# Designing a nanobody against E. coli YdhX

The target is YdhX, an uncharacterized ferredoxin-like protein from Escherichia coli O157:H7.

Target sequence: NTRQEKEVRYAMIHDESRCNGCNICARACRKTNHAPAQGSRLSIAHIPVTDNDNETQYHFFRQSCQHCEDAPCIDVCPTGASWRDEQGIVRVEKSQCIGCSYCIGACPYQVRYLNPVTKVADKCDFCAESRLAKGFPPICVSACPEHALIFGREDSPEIQAWLQDNKYYQYQLPGAGKPHLYRRFGQHLIKKENV

Starting nanobody, numbered sequentially along the chain: EVQLVESGGGLVQPGGSLTLSCAASGSISSSATYAWYRQAPGKKRELVAGIANEVFKSYMDSVKGRFTISRDNAKNSVYLQMNSLRAEDTAVYYCTARQVSADTDDIYLYWGQGTLVTVSS

Computed backbone of the complex, before any changes:
Amino acid sequence: NTRQEKEVRYAMIHDESRCNGCNICARACRKTNHAPAQGSRLSIAHIPVTDNDNETQYHFFRQSCQHCEDAPCIDVCPTGASWRDEQGIVRVEKSQCIGCSYCIGACPYQVRYLNPVTKVADKCDFCAESRLAKGFPPICVSACPEHALIFGREDSPEIQAWLQDNKYYQYQLPGAGKPHLYRRFGQHLIKKENV
Amino acid sequence: EVQLVESGGGLVQPGGSLTLSCAASGSISSSATYAWYRQAPGKKRELVAGIANEVFKSYMDSVKGRFTISRDNAKNSVYLQMNSLRAEDTAVYYCTARQVSADTDDIYLYWGQGTLVTVSS
Repeated sequence: NTRQEKEVRYAMIHDESRCNGCNICARACRKTNHAPAQGSRLSIAHIPVTDNDNETQYHFFRQSCQHCEDAPCIDVCPTGASWRDEQGIVRVEKSQCIGCSYCIGACPYQVRYLNPVTKVADKCDFCAESRLAKGFPPICVSACPEHALIFGREDSPEIQAWLQDNKYYQYQLPGAGKPHLYRRFGQHLIKKENV
Repeated sequence: EVQLVESGGGLVQPGGSLTLSCAASGSISSSATYAWYRQAPGKKRELVAGIANEVFKSYMDSVKGRFTISRDNAKNSVYLQMNSLRAEDTAVYYCTARQVSADTDDIYLYWGQGTLVTVSS
């Protein structure tokens, strides 16, 4: 089982301690990437939790493709439309996608949808064609007024400094591949078991 | 418009089990999050369990290890498996869904009408 050698991977960091759940990033993503009304590449979940005062508070959690190393969505794709590029971005080639939805069922994170307008699978691709190819970061990063999203090369000084000096976690599901999104717990939810 | 319909409540003996179901219909998003609340007569409503997905779940302390929340996105349904039931679990259980509008910052919270669980000899 031979893999292409990875040279560079991008990392996305969601600093949940800065996030207020406003959804501005998801709206910008919808507009930039022309998402249909019934689908989304990115959403911010409001997870209810009870604090010590028995009050409901919310943990704000980004739901999007994790760009897994051992991606089941790629394994099940009958045409090769789902694939990983040289920067570790899981892609969907629209011209090869037949709309079978196997990848949607296979994703343990449930972050793919079938676009009813284009009739093909869709998901976050870090805005590879619309932004990265043109020298801009993903639109969600630029749009966040709280600066809760940090994006860059995984080997860059900025990303490495963040990972070294901060508590973080990755959203790992049983049976999923290694995700490439990093997160920091919200300040009121600093204990990992409270996620 | 979103509607939530609970089912599965009833009378059960202490130590018994029930499974509550909640079916969501209408314009509910697959990215919505769900929760179960309960309210006994004369008491404040309390969050029992919440779920965003199969990994991110929350439970009140008194039900941890006894209750399990789960969801089935294909059916727009959420479930609460209640085991080792106690008299203090007697309450009306409400299903809720929370979602953010696709086009605005509006947050919508929907409530079902409730299903009664009675734990009694």

All structures and binding outcomes here are computed predictions, not measurements.

## S31→D

Suppose the binder carried S31→D in CDR1. Would it become a poorer binder? No, it is predicted to be about as good as before. The replacement adds a negative charge, but neither version has a reliable placement on the target. The starting sequence remains the running best.

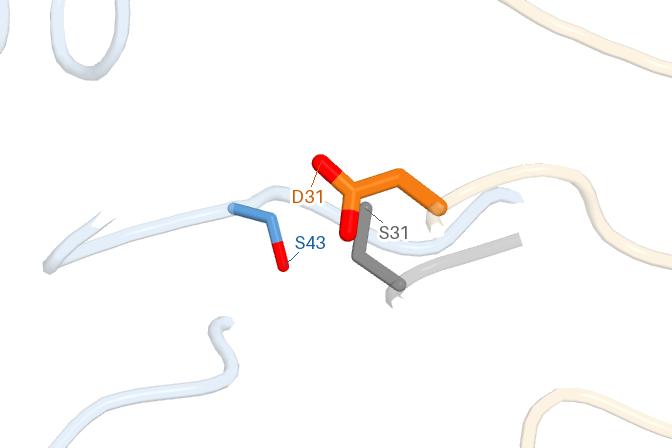
S31→D near target S43, with the old side chain in gray, the new one in orange and the target in blue. These views use one predicted model apiece and draw its polar contacts as dashes; a bond that most other predictions lack is treated as absent in the text.

## R98→T

Does R98→T in CDR3 compromise binding relative to the running best? Yes, predicted binding falls. A long, positive side chain becomes short and neutral, but both complexes are too uncertain to tie the loss to any contact.

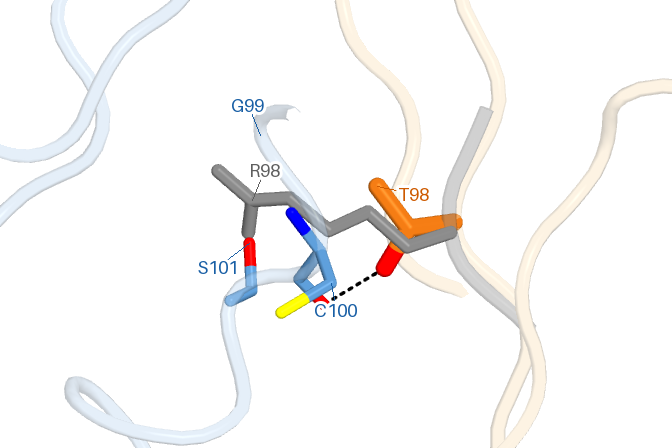
R98→T near target G99, C100 and S101, with the old binder laid onto the new pose.

## V55→R, R98→K, A102→D and T104→S

Is binding gained or reduced with V55→R in CDR2 and R98→K, A102→D and T104→S in CDR3? Neither, the prediction is essentially unchanged. Despite new charges in both loops, the nanobody still finds no convincing way to dock.

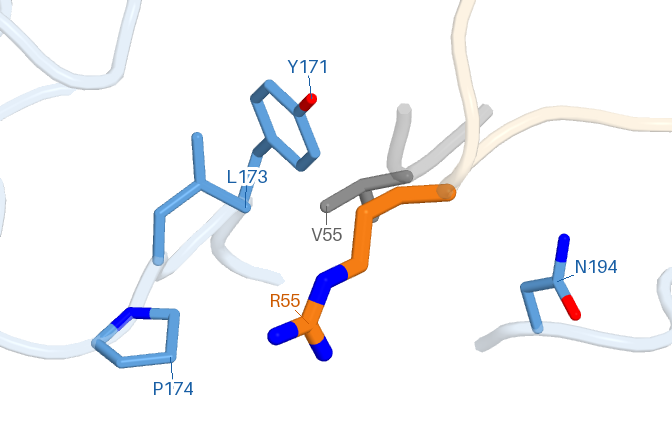
V55→R with target Y171, L173, P174 and N194.

## T33→L, A52→F, N53→V and V100→L

What is the expected outcome of T33→L in CDR1, A52→F and N53→V in CDR2, and V100→L in CDR3? Probably diminished binding. Adding hydrophobic surface across the three loops yields no dependable complex, so contacts cannot explain the decline.

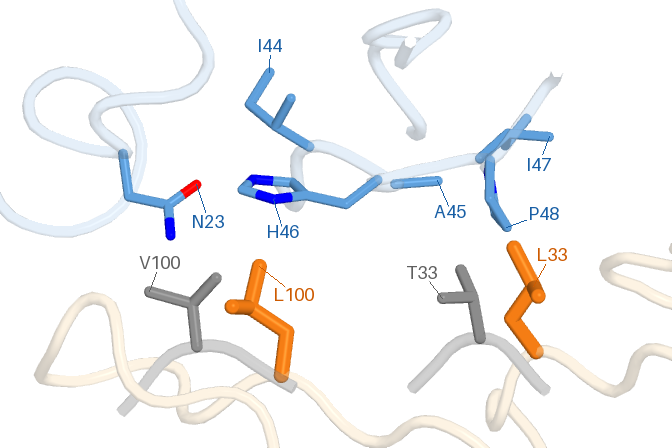
T33→L and V100→L with target N23, H46, I47 and P48.

## E54→A and F56→M

How does a variant with E54→A and F56→M in CDR2 bind compared with the running best? It is predicted to bind far more tightly, and a well-defined complex now appears.

Binder M56 rests against target I47, F61 and Y171, a hydrophobic patch well suited to flexible methionine. Binder A54 only grazes target Q110, so any benefit there may come from shedding glutamate's bulk and charge. The two effects cannot be separated, and both replacements enter the new running best.

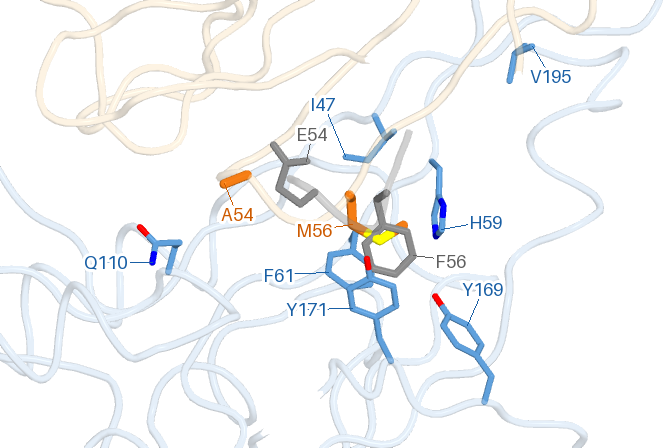
F56→M and E54→A with target I47, F61, Q110 and Y171.

## V55→G, S58→T, S101→D and T104→S

Do V55→G and S58→T in CDR2, with S101→D and T104→S in CDR3, compromise recognition of the target? No, predicted recognition improves greatly.

Binder G55 gives up valine's packing against target Y171 and L173 but keeps the backbone hydrogen bond to Y171. Its neighbors N53 and A54 gain backbone bonds to target Q63, perhaps because glycine lets the loop settle closer. Binder T58, with its extra methyl, trades a hydrogen bond to the target's P48 backbone for packing against I47.

In CDR3, D101 and S104 both form backbone bonds to target N23, replacing a faint contact with N23 and a bond to target R27. The four replacements are carried forward as a group.

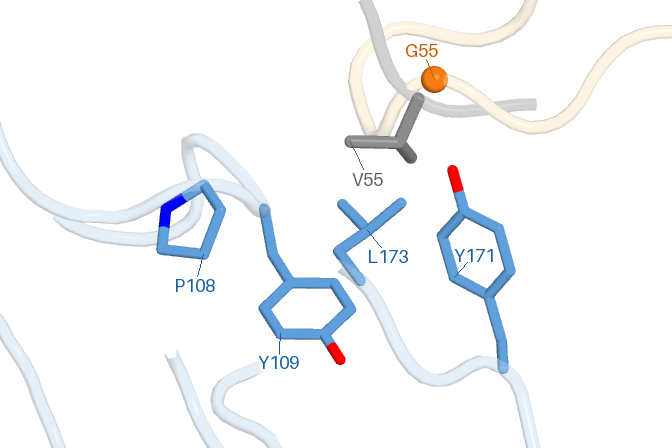
V55→G with target P108, Y109, Y171 and L173.

## A54→W and A102→Y

Suppose A54→W in CDR2 and A102→Y in CDR3 were present. Would this be a poorer binder? Yes, a far poorer one is predicted.

Binder A54 fits against target Q63 and Y109, and binder A102 against target R30. With large aromatics in their place, the complex is no longer well defined. Crowding is a plausible cause, though either replacement could be responsible.

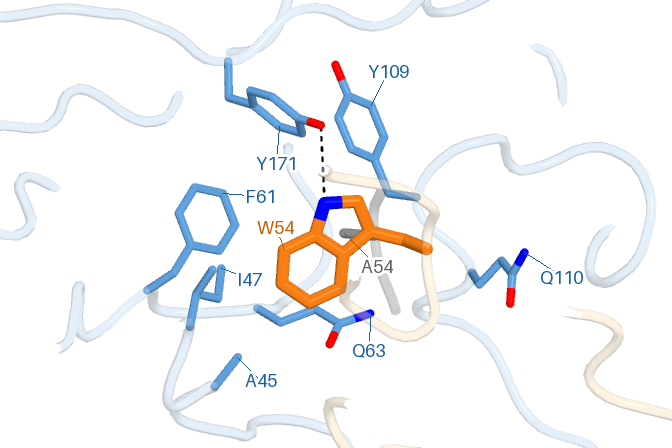
A54→W with target Q63, Y109, Q110 and Y171.

## M56→F and I107→V

Do M56→F in CDR2 and I107→V in CDR3 compromise binding relative to the running best? No, the design is predicted to roughly match it.

Binder F56 keeps methionine's hydrophobic partners and also reaches target H59. The smaller V107 still meets target H46 but loses target I190 and N194, which binder R98 picks up. Phenylalanine thus seems acceptable at 56, hinting that E54→A mattered more in the earlier pair. The running best stays as it is.

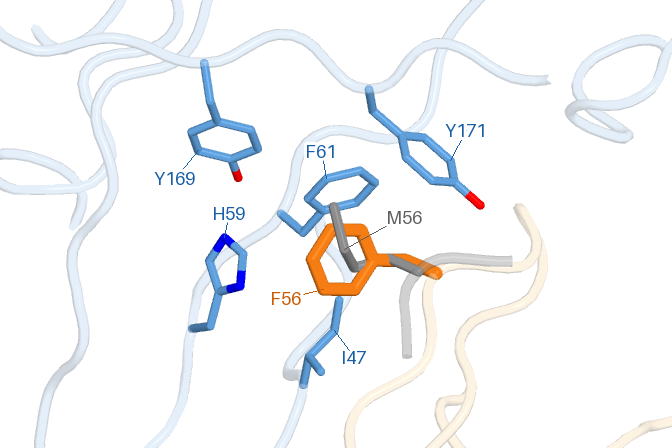
M56→F with target I47, H59, F61 and Y171.

## N53→L

Is binding gained or reduced with N53→L in CDR2? Gained, according to the prediction.

The binder's asparagine hydrogen-bonds to the backbone of target Q110. Leucine packs against that residue instead, while the backbone bond to target Q63 survives. A nonpolar side chain of similar size is easier to take out of water, which may outweigh the lost bond. L53 joins the running best.

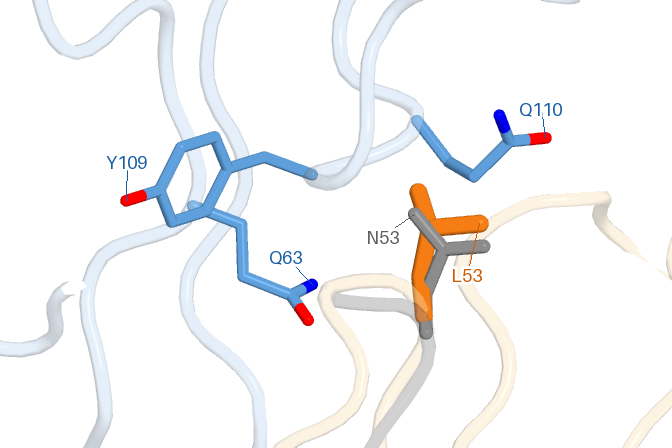
N53→L with target Q63, Y109 and Q110.

## L53→N, M56→F, T58→N and R98→K

What is the expected outcome of L53→N, M56→F and T58→N in CDR2, with R98→K in CDR3? Probably much weaker binding.

Binder N53 and N58 exchange packing against target Q110 and I47 for hydrogen bonds to the target backbone. Binder K98 retains the bond to target Y58 but loses the one to H46, while binder F56 stays in the hydrophobic patch. Binder A54 also loses its hold on target Q63 and Y109. Undoing the helpful leucine probably contributes, but the other shares are unclear.

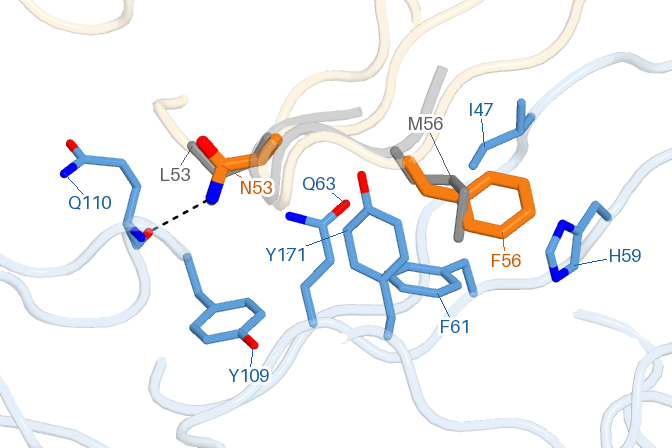
M56→F and L53→N with target I47, F61, Q63, Q110 and Y171.

## L53→N, A54→E, M56→F and S104→T

How does the nanobody compare with the running best after L53→N, A54→E and M56→F in CDR2 and S104→T in CDR3? It is predicted to bind far more weakly.

All four restore starting residues. Binder F56 still occupies its patch, but N53 no longer packs against target Q110, and neither E54 nor T104 holds a lasting contact. Alanine's backbone bonds to target Q63 and Y171 are gone, suggesting that a long, charged side chain fits poorly at 54.

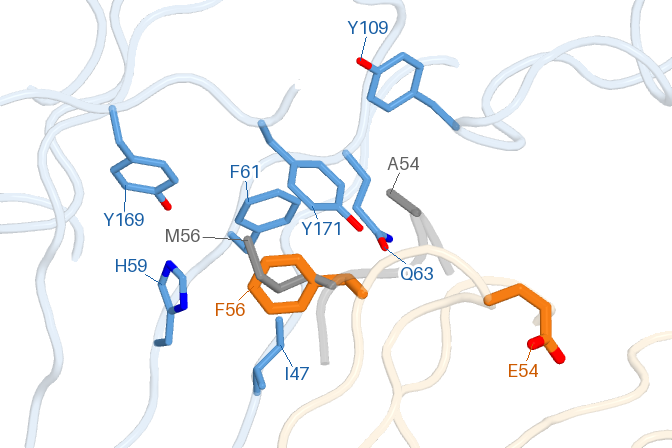
M56→F and A54→E with target F61, Q63, Y109 and Y171.

## M56→W and S104→T

Do M56→W in CDR2 and S104→T in CDR3 compromise recognition? Yes, predicted recognition suffers.

Tryptophan keeps methionine's contacts and adds target H59 and Y169, including a hydrogen bond to H59. Yet binder A54 loses target Q63, and binder T58 loses target I47, as though the large ring displaces its own loop. Binder T104 also drops the backbone bond to target N23, so either replacement may be costly.

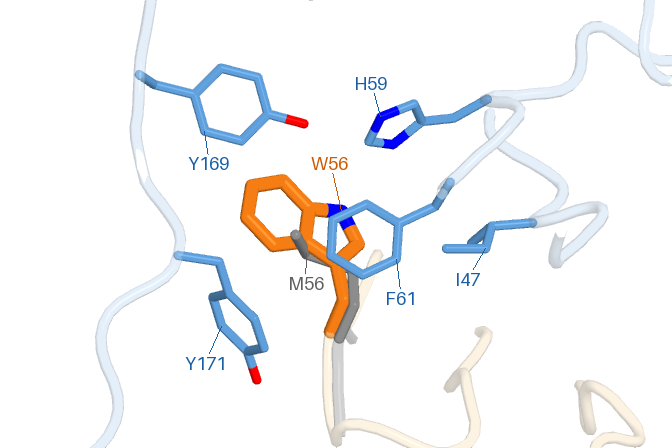
M56→W with target I47, H59, F61, Y169 and Y171.

## M56→F, T58→Y, R98→K and I107→V

Suppose CDR2 carried M56→F and T58→Y, and CDR3 carried R98→K and I107→V. Would binding be poorer? Yes, it is predicted to be far poorer.

No trustworthy complex remains. Since binder F56 and V107 were tolerated together, suspicion falls on the other two. Tyrosine may be too large for threonine's place against target I47, and lysine may not reproduce arginine's bonds to target H46 and Y58.

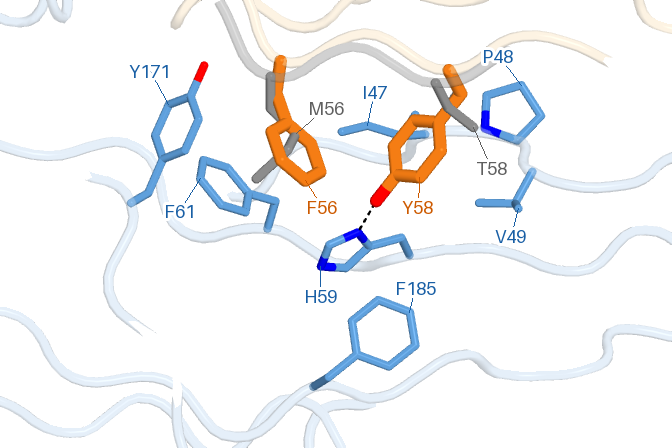
M56→F and T58→Y with target I47, P48, V49, F61 and Y171.

## S31→L, G55→W, V100→L and S104→Y

Do S31→L in CDR1, G55→W in CDR2, and V100→L and S104→Y in CDR3 compromise binding? No, predicted binding stays about level with the running best.

Binder W55 keeps the backbone bond to target Y171 and reaches P108 and Q110. Binder Y104 leaves target N23 to lie against A26, R27 and R30, while binder L31 remains peripheral. Losses may offset the added surface: binder L100 lacks valine's contact with target H46, and binder R98 loses its bond to target Y58. None of the replacements is kept.

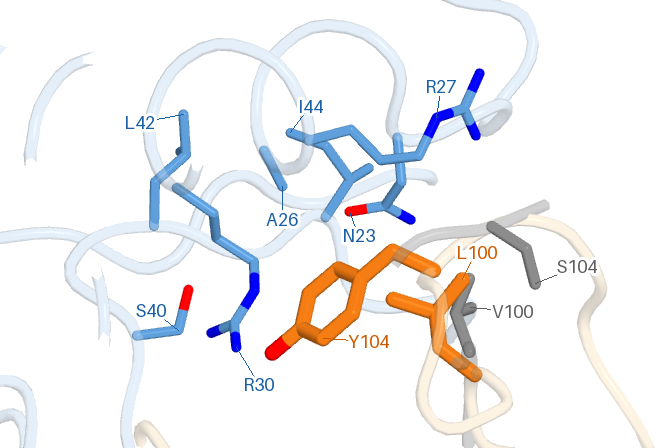
S104→Y and V100→L with target N23, A26, R27 and R30.

## L53→T

Is binding gained or reduced with L53→T in CDR2? Neither, it is predicted to be about the same.

Threonine preserves the backbone bond to target Q63 but gives up packing against Q110. New contacts elsewhere, such as binder I107 with target E193 and N194, may compensate. Leucine stays in the running best, although its packing appears dispensable.

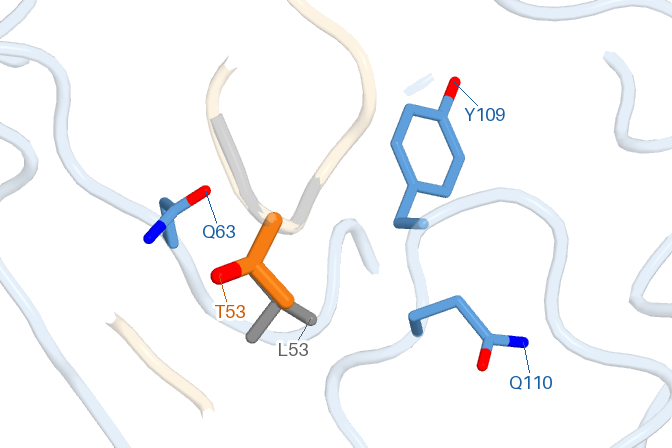
L53→T with target Q63, Y109 and Q110.

## V100→W and A102→D

What is the expected outcome of V100→W and A102→D in CDR3? Probably unchanged binding.

Binder W100 keeps target N23 and exchanges H46 for C22 and V195. Binder D102 forms a salt bridge with target R30 in place of alanine's backbone bond. Meanwhile, the salt bridge from binder K44 to target D53 disappears. The trades seem to cancel, and the running best stands.

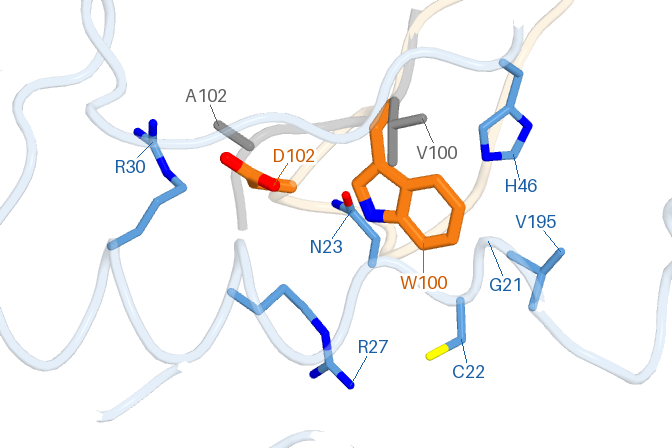
V100→W and A102→D with target C22, N23, R30, H46 and V195.

## A54→E, M56→W, R98→E and D101→S

How does a variant with A54→E and M56→W in CDR2 and R98→E and D101→S in CDR3 compare with the running best? It is predicted to bind more weakly.

The nanobody docks differently. Its E54 and E98 pair with target R18 and R131, its W56 lies among target residues including F136 and F151, and its S101 has no stable partner. The new negative charges may suit the previous site poorly, and the alternative does not make up for leaving it.

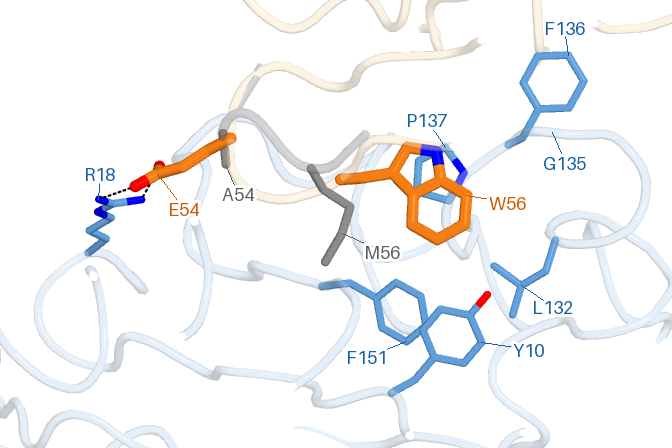
M56→W and A54→E with target Y10, R18, F136 and F151, with the old binder laid onto the new pose.

## The final design

The best design overall is the one produced by N53→L. It also carries E54→A, V55→G, F56→M, S58→T, S101→D and T104→S, and is predicted to bind far better than the start, with a confidently modeled interface.

Final sequence: EVQLVESGGGLVQPGGSLTLSCAASGSISSSATYAWYRQAPGKKRELVAGIALAGMKTYMDSVKGRFTISRDNAKNSVYLQMNSLRAEDTAVYYCTARQVDADSDDIYLYWGQGTLVTVSS

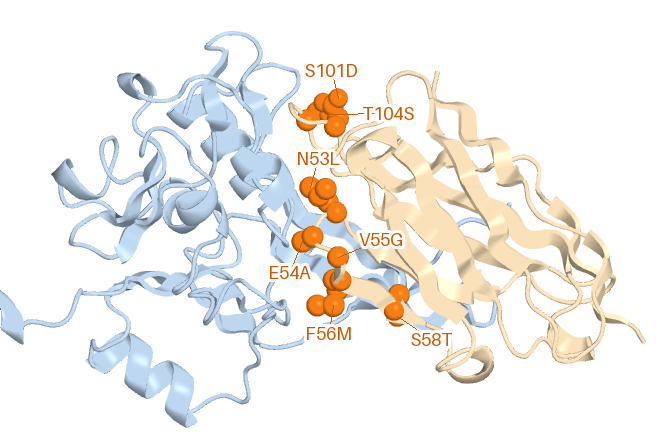
The final complex, with the target in pale blue, the binder in pale orange and side chains that differ from the start as orange spheres.

## What YdhX wants from a binder

The predictions favor a CDR2 that lies close enough for binder positions 53 to 56 to make backbone hydrogen bonds with target Q63 and Y171. That goes with leucine or threonine at 53 and a small alanine at 54. Glycine serves at 55, though tryptophan is tolerated in one combination. Methionine or phenylalanine at 56 covers the target's I47, F61 and Y171 patch, and a compact threonine at binder position 58 adds packing beside it.

In CDR3, the favored arrangement has binder R98 bonding to target H46 and Y58, nonpolar binder V100 and I107 against target H46, and backbone bonds from binder 101 and 104 to target N23. Salt bridges join binder D103 to target R30 and framework K44 to target D53.

The replacements to avoid are glutamate or tryptophan at 54, tryptophan at 56, asparagine or tyrosine at 58, and loss of arginine at 98, although most were tested only alongside other changes. Extra contacts from a larger side chain do not by themselves improve predicted binding, and preserving the close fit of CDR2 appears to matter more.